Editing an antibody Fv against a ubiquitin-like domain-containing protein

The target, a ubiquitin-like domain-containing protein from Emiliania huxleyi: MELCAVLAEPEEASAPVQIFVKTLQGQTITLDVSLDASVAAVYQALQDKQCLPACQLRLIFSSKEMNPARLTLTLRWYGVTRESTLHVLLRL

The starting Fv, with VH and VL each numbered sequentially: VH: EVQLVESGAEVKKPGASVKVSCKASGYTFTDYAIHWVRQAPGQRLEWMGWIITGYSLLKYSQKFQDRVTITRDTSASTAYMELSSLRSEDTAIYYCARDIETEDPNGRKITGEGMAYWGQGTLVTVSS VL: QSALTQPASVSGSPGQSITISCTGTSSDIGYYDYVSWFQQHPGKAPKLMLYDVSKRPSGVSSRFSGSKSGNTASLTISGLQAEDEADYYCSSYASDWSLVFGGGTKLTVL

Predicted structure:
Amino acid sequence: MELCAVLAEPEEASAPVQIFVKTLQGQTITLDVSLDASVAAVYQALQDKQCLPACQLRLIFSSKEMNPARLTLTLRWYGVTRESTLHVLLRL
Amino acid sequence: EVQLVESGAEVKKPGASVKVSCKASGYTFTDYAIHWVRQAPGQRLEWMGWIITGYSLLKYSQKFQDRVTITRDTSASTAYMELSSLRSEDTAIYYCARDIETEDPNGRKITGEGMAYWGQGTLVTVSS
Amino acid sequence: QSALTQPASVSGSPGQSITISCTGTSSDIGYYDYVSWFQQHPGKAPKLMLYDVSKRPSGVSSRFSGSKSGNTASLTISGLQAEDEADYYCSSYASDWSLVFGGGTKLTVL
Repeated sequence: MELCAVLAEPEEASAPVQIFVKTLQGQTITLDVSLDASVAAVYQALQDKQCLPACQLRLIFSSKEMNPARLTLTLRWYGVTRESTLHVLLRL
Repeated sequence: EVQLVESGAEVKKPGASVKVSCKASGYTFTDYAIHWVRQAPGQRLEWMGWIITGYSLLKYSQKFQDRVTITRDTSASTAYMELSSLRSEDTAIYYCARDIETEDPNGRKITGEGMAYWGQGTLVTVSS
Repeated sequence: QSALTQPASVSGSPGQSITISCTGTSSDIGYYDYVSWFQQHPGKAPKLMLYDVSKRPSGVSSRFSGSKSGNTASLTISGLQAEDEADYYCSSYASDWSLVFGGGTKLTVL
């Protein structure tokens, strides 16, 4: 049910950094993640933690939706850095 | 060379299920999504769903969500599509497809948003 | 979810240019810039001609070009040739992560 584990990364990925995801309930989740990880990895972690299909969630950073259809777009590509805060909205 | 090889043609009766396999080769299977698309004789293409093979993320078409199950076996580099409660209108060719490779601004290989590689198609015939 | 709207058929003469439209809504074709176009000859699997609105895969002729404005994407084929006679489908991602095909257009080269 609840997994506060570090997001899975390729063995050769960059070292994890801490980021934050503000949830629908107003809570903040801390994730340890490589910035070279794909957006899909964050959606997977949220699906696991929220027990909701990822397609009901809309992950936002710096006013941009992080598009899971582009699996290999990285957190770094979106400009995410150490201690960045991402927001989860409900998709309509 | 990227290849997607599907299982052979199937003949089924109404109410049965069919499971079509799609064996991938020539690339790292877990790096790309696999789509399932069908086409009834003389009809348009219909998207059934996709699975992101490296993760437990998938999306089904609303039309098929009650009857379709898409899975994969990463150790076999194989995706599967199972359609249950078959009807005569499910007679179609079923394709698997993989997205195109493209590059991000830093020259890293990434998946693009276009189904560039297609299996040969699996004819499923549903008849009494 | 409704198919994207394409004309049922278009025709042109060899050497001419033709354009095929693909229209949807702000929640599908208007939401992202992930429009693809497929060419399908009888009995064959579809072939990707364009993706991301206007990008050509390796090996696709520069005679094929694409654009999008608002909720309408367009495929333009210049220098029409007999082998261009085929069915053409557009597709787009929708905001809910689903993918939608157009109804298809039969291109006849006269």

None of these binders has been made or assayed; every structure and binding effect is computed.

Would the binder bind better or worse after VH Ala33Gly and Tyr55Arg with VL Tyr34Trp and Tyr93Gln? Far worse, the prediction says. In the starting design, VH Tyr55 in CDR-H2 hydrogen-bonds to the target's Ser38 and lies against helical Ala40, Ala41 and Gln44. VL Tyr34 hydrogen-bonds to target Asn67, VL Tyr93 touches Ala69, and VH Ala33 has no steady partner. The variant cannot be placed reliably, so no single edit can be blamed.

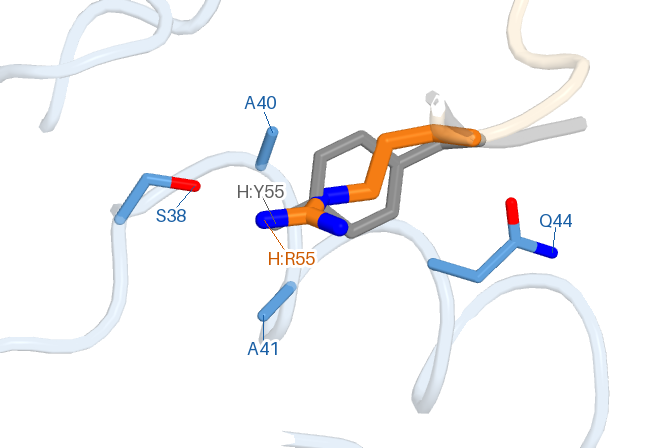
VH Tyr55Arg overlaid on the earlier pose near target Ser38, Ala40, Ala41 and Gln44, with the old side chain gray, the new one orange and target residues blue. Here and below, any dashes link polar atoms that lie close in one sampled model; the text counts only contacts that most of the models share.

What's the binding verdict on VH Tyr55Gln with VL Trp97Val? Unfavorable: much weaker predicted binding. VL Trp97 in CDR-L3 rests against the target's Tyr43, Ala54, Cys55 and Pro68, a largely nonpolar patch that valine is probably too small to cover. The VH Tyr55 ring goes too, and the new contacts are uncertain.

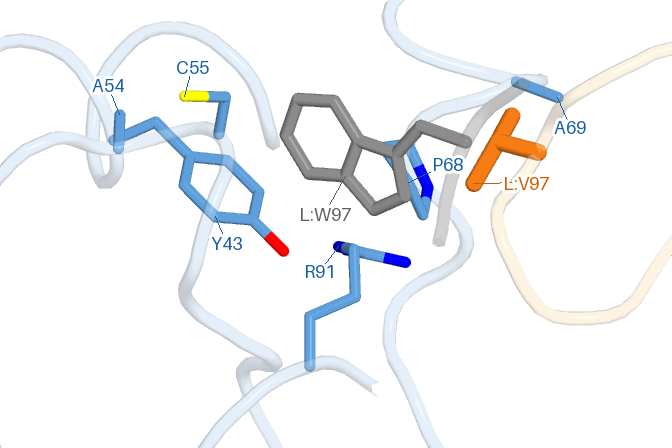
VL Trp97Val with target Tyr43, Ala54, Cys55 and Pro68.

Is the variant with VH Ala33Tyr and Tyr55Trp plus VL Tyr32Phe and Tyr34Asp a stronger or weaker binder than the running best? Neither; it is predicted to be about on par, and the starting design stays. VH Trp55 keeps the helix contacts without the Ser38 bond. VH Tyr33 hydrogen-bonds to the backbone of target Pro68 and Leu71, and VL Phe32 adds Pro68 to its Asn67 contact. However, VL Asp34 loses the Asn67 bond, and VH Pro105 leaves target Trp77. Gains and losses may cancel.

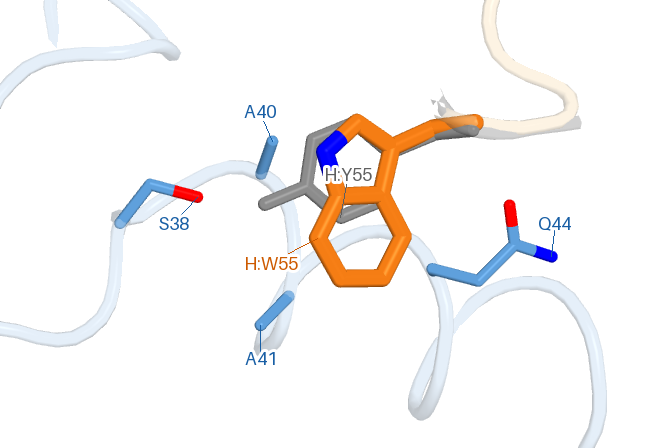
VH Tyr55Trp with target Ser38, Ala40, Ala41 and Gln44.

Does VL Tyr34Asp alone hurt binding? Yes, it is predicted to. This CDR-L1 tyrosine bonds to target Asn67 and leans on Arg70, and the shorter aspartate probably cannot do the same, though its placement is unsure. The previous candidate's other edits may have compensated for it.

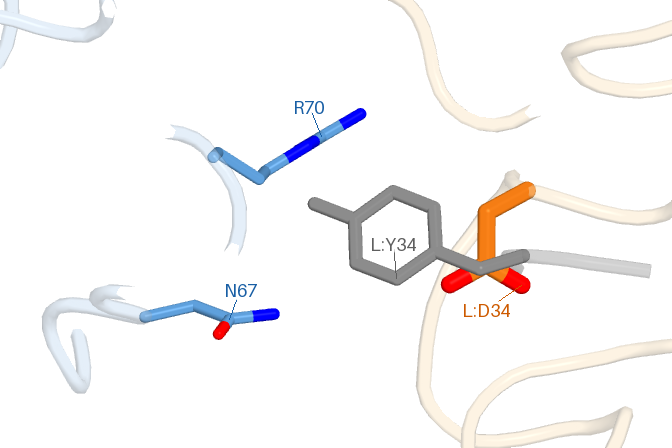
VL Tyr34Asp with target Asn67 and Arg70.

True or false: VH Leu57Gln, Pro105Asn and Thr111Gln with VL Tyr31Lys would cost the binder some binding. True, a large loss is predicted. VH Leu57 sits against target Ala40 and Gln44, VH Pro105 against Trp77, and VH Thr111 against Thr72. VL Tyr31 hydrogen-bonds to target Arg58 and Glu65. Trading nonpolar contacts for amides and putting lysine near an arginine could both hurt, but no dependable pose emerges.

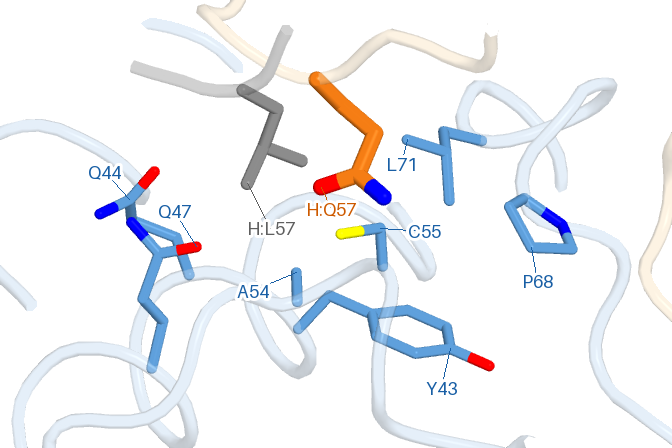
VH Leu57Gln with target Tyr43, Gln44, Gln47 and Leu71.

Would binding be better or worse after VH Leu57Lys with VL Tyr34Asp? Much worse, apparently, with the modelled pose in doubt. The drop exceeds that for VL Tyr34Asp alone, suggesting that a charged lysine suits the target helix less than leucine does.

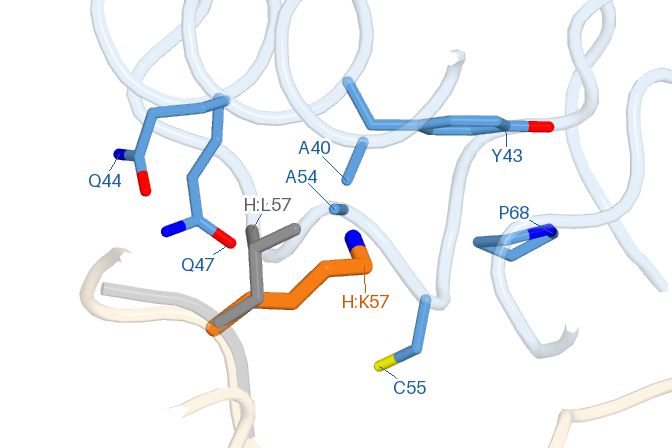
VH Leu57Lys overlaid on the earlier pose near target Ala40, Tyr43 and Gln44.

What's the verdict on VH Ile52Tyr and Tyr55Ser with VL Tyr34Val and Tyr93Gln? Strongly unfavorable for predicted binding. VH Ile52 in CDR-H2 meets target Leu71, where tyrosine may be too bulky, while the other edits strip aromatic rings from the interface. The model settles on no clear arrangement that could separate these effects.

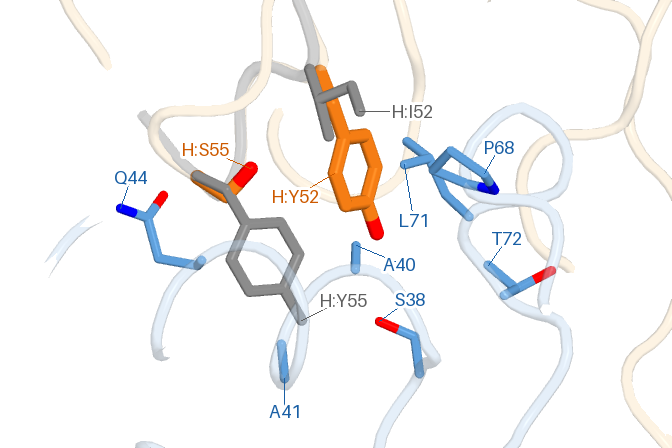
VH Tyr55Ser and Ile52Tyr overlaid on the earlier pose near target Ser38, Ala40, Gln44 and Leu71.

Is the VH Asp31Pro and Pro105Val variant stronger or weaker than the running best? Weaker, by prediction. VH Asp31 in CDR-H1 only grazes target Thr72, and VH Pro105 in CDR-H3 touches Trp77. Proline restricts the backbone, so adding one and removing another could reshape both loops, although the resulting structure is too uncertain to tell.

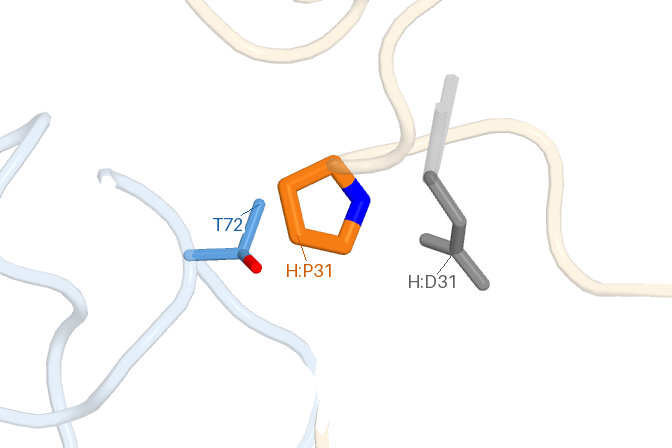
VH Asp31Pro with target Thr72.

Does VH Tyr55Val with VL Ser95Trp, Asp96Trp and Trp97Leu hurt binding? Yes, severely in the model. VL Ser95 bonds through its backbone to target Arg91, and VL Asp96 skims Cys55 and Arg91. New tryptophans there evidently do not make up for the rings lost at VH 55 and VL 97, and where they would sit is unresolved.

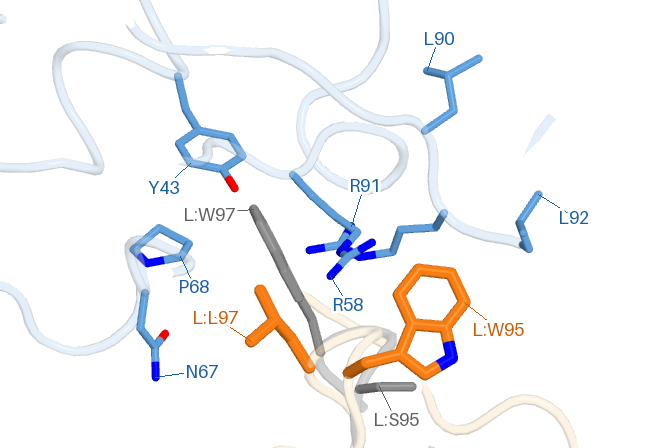
VL Trp97Leu and Ser95Trp with target Tyr43, Pro68, Arg91 and Leu92.

True or false: VH Glu113Leu with VL Tyr31Phe would cost some binding. False; predicted binding improves, and this becomes the running best. VH Leu113 in CDR-H3 keeps the contact with target Ala69 but gives up glutamate's bond to the Arg70 backbone. VL Phe31 loses the bonds to target Arg58 and Glu65, while VH Pro105 parts from Trp77 and VL Tyr34 from Arg70. These losses do not explain the gain, though leucine may be easier than a carboxylate to bury beside alanine.

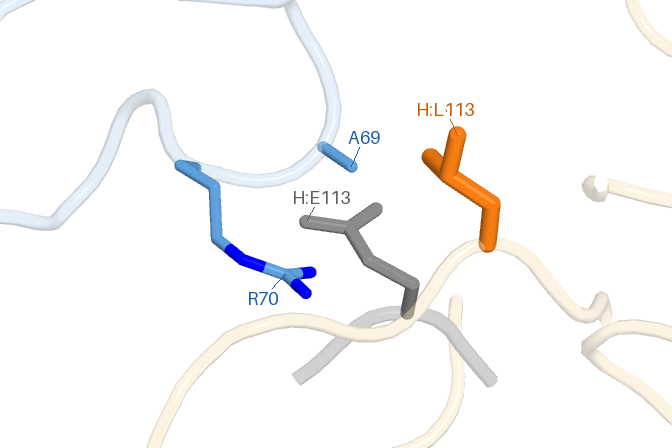
VH Glu113Leu with target Ala69 and Arg70.

Would the binder do better or worse after VH Tyr55Met with VL Ser95Gln? Far worse, according to the computation, which finds no trustworthy pose. The VL 95 bond to target Arg91 uses backbone that glutamine also has. Suspicion therefore falls on VH Met55, which lacks a flat ring to lay against the helix.

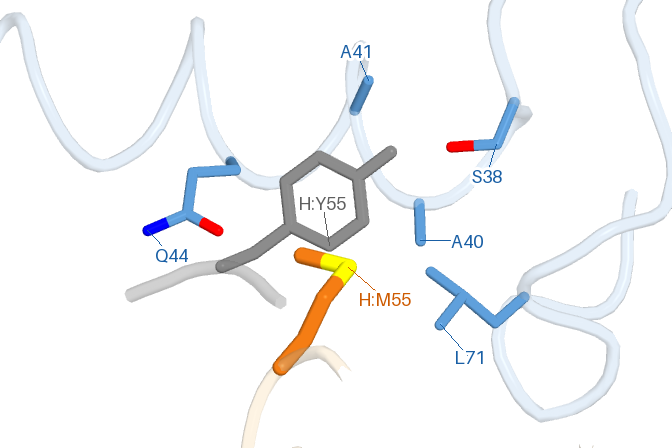
VH Tyr55Met with target Ser38, Ala40, Ala41 and Gln44.

What's the verdict on VH Tyr55Gln and Leu113Ile with VL Tyr32Arg and Tyr34Phe? Unfavorable: predicted binding falls sharply. In the running best, VL Tyr32 in CDR-L1 hydrogen-bonds to target Glu65 and Arg91, and an arginine there might be repelled by the latter. VL Phe34 lacks the hydroxyl for target Asn67, and VH 55 again loses its ring. With the pose unclear, these remain guesses.

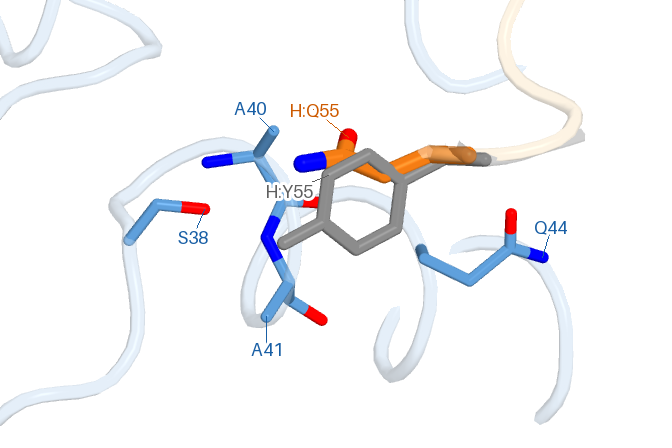
VH Tyr55Gln overlaid on the earlier pose near target Ser38, Ala40, Ala41 and Gln44.

Is the variant with VH Ile52Leu and Thr111Glu plus VL Phe31Tyr and Ser95Tyr stronger or weaker than the running best? Stronger in the prediction, and all four edits carry forward. VL Tyr95 keeps the backbone bond to target Arg91 and adds packing against Arg91 and Leu92. VH Glu111 makes a backbone bond to target Thr72, which threonine had come to touch only lightly. VH Leu52 still meets Leu71, and the restored VL Tyr31 brushes Arg58 and Glu65. Elsewhere, packing returns at target Trp77, Arg70 and Ala69, while hydrogen bonds from VH Asp104 to Trp77 and VL Tyr32 to Arg91 lapse. Broader packing may explain the gain, but no edit is isolated.

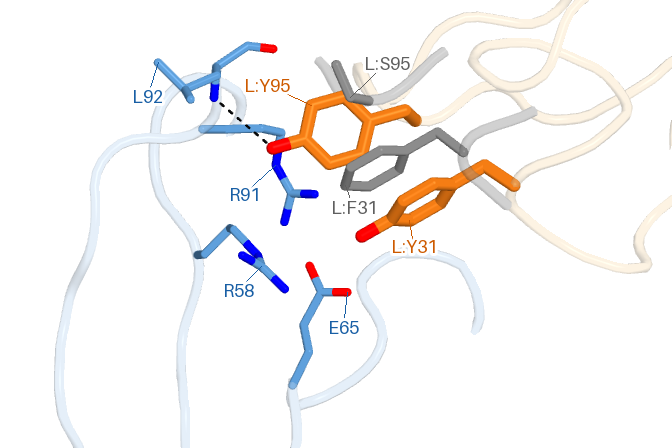
VL Ser95Tyr and Phe31Tyr with target Arg58, Glu65, Arg91 and Leu92.

Does VH Ile110Glu hurt binding? No, it is predicted to help, and it joins the running best. This CDR-H3 isoleucine makes only glancing contact with target Arg70, Thr72 and Leu73. Glutamate forms a salt bridge with Arg70, so matching that loop's positive charge is the likely benefit. VL Tyr32 also regains its bond to target Arg91 while leaving Asn67.

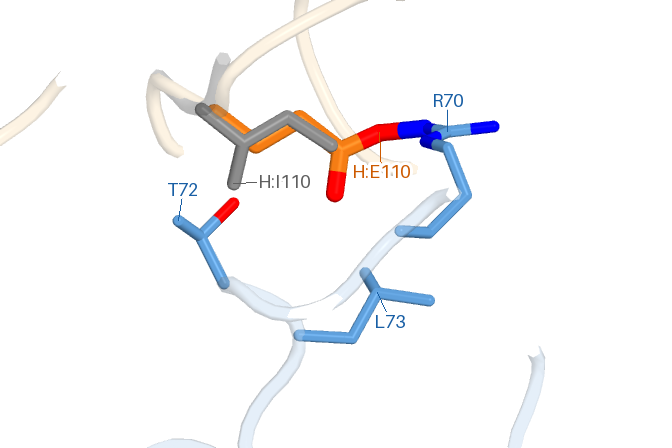
VH Ile110Glu with target Arg70, Thr72 and Leu73.

True or false: VH Gly112Leu would cost some binding. True, predicted binding drops. The glycine has no steady target contact, and leucine scarcely reaches target Ala69, so the contacts offer little explanation. CDR-H3 may need glycine's flexibility or small size here.

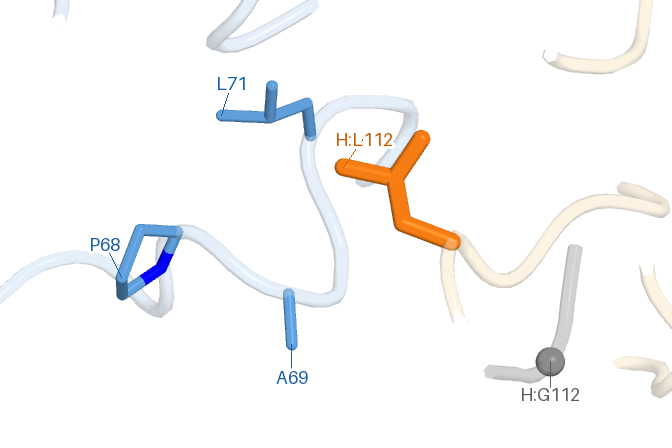
VH Gly112Leu near target Pro68, Ala69 and Leu71, with the old binder overlaid on the new pose.

Would binding be better or worse after VH Leu58Met, Glu110Ile, Gly112Tyr and Leu113Glu? Far worse, the model indicates, without a convincing pose. The edits remove the salt bridge to target Arg70, again replace the glycine, and return a charge beside Ala69, any of which could contribute. VH Leu58 has no steady contact to lose.

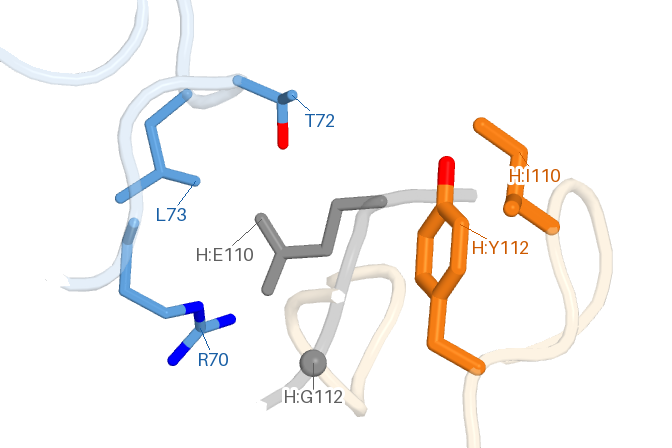
VH Glu110Ile and Gly112Tyr overlaid on the earlier pose near target Arg70, Thr72 and Leu73.

The best design overall carries VH Ile52Leu, Ile110Glu, Thr111Glu and Glu113Leu with VL Ser95Tyr. It is predicted to bind far better than the start, with moderate confidence in its interface.

Its sequence: VH: EVQLVESGAEVKKPGASVKVSCKASGYTFTDYAIHWVRQAPGQRLEWMGWILTGYSLLKYSQKFQDRVTITRDTSASTAYMELSSLRSEDTAIYYCARDIETEDPNGRKEEGLGMAYWGQGTLVTVSS VL: QSALTQPASVSGSPGQSITISCTGTSSDIGYYDYVSWFQQHPGKAPKLMLYDVSKRPSGVSSRFSGSKSGNTASLTISGLQAEDEADYYCSSYAYDWSLVFGGGTKLTVL

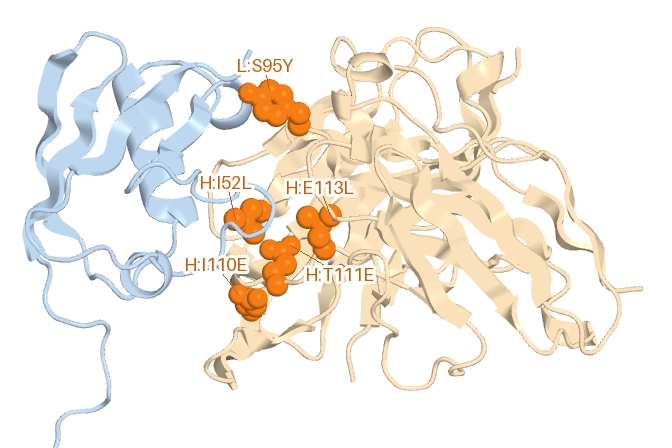
The final complex, with the target pale blue, the binder pale orange and side chains that differ from the start as orange spheres.

The predictions favor an aromatic ring at VH 55 and leucine at VH 57 against the target's Ala40 to Gln44 helix, and tryptophan at VL 97 over Tyr43, Ala54, Cys55 and Pro68. Along the target's Asn67 to Thr72 loop, they favor tyrosine at VL 34 for Asn67 and glutamate at VH 110 for Arg70, with glycine kept at VH 112; these three preferences rest on single edits. Support is less direct for leucines at VH 52 and 113 beside target Leu71 and Ala69, for VH Glu111 at Thr72, and for tyrosines at VL 31, 32, 93 and 95 around Arg58, Glu65, Pro68 and Arg91. The predictions argue against shortening VL 34 to aspartate or enlarging VH 112. They also disfavor nonaromatic residues at VH 55, polar ones at VH 57 and smaller ones at VL 97, although those appear only alongside other edits.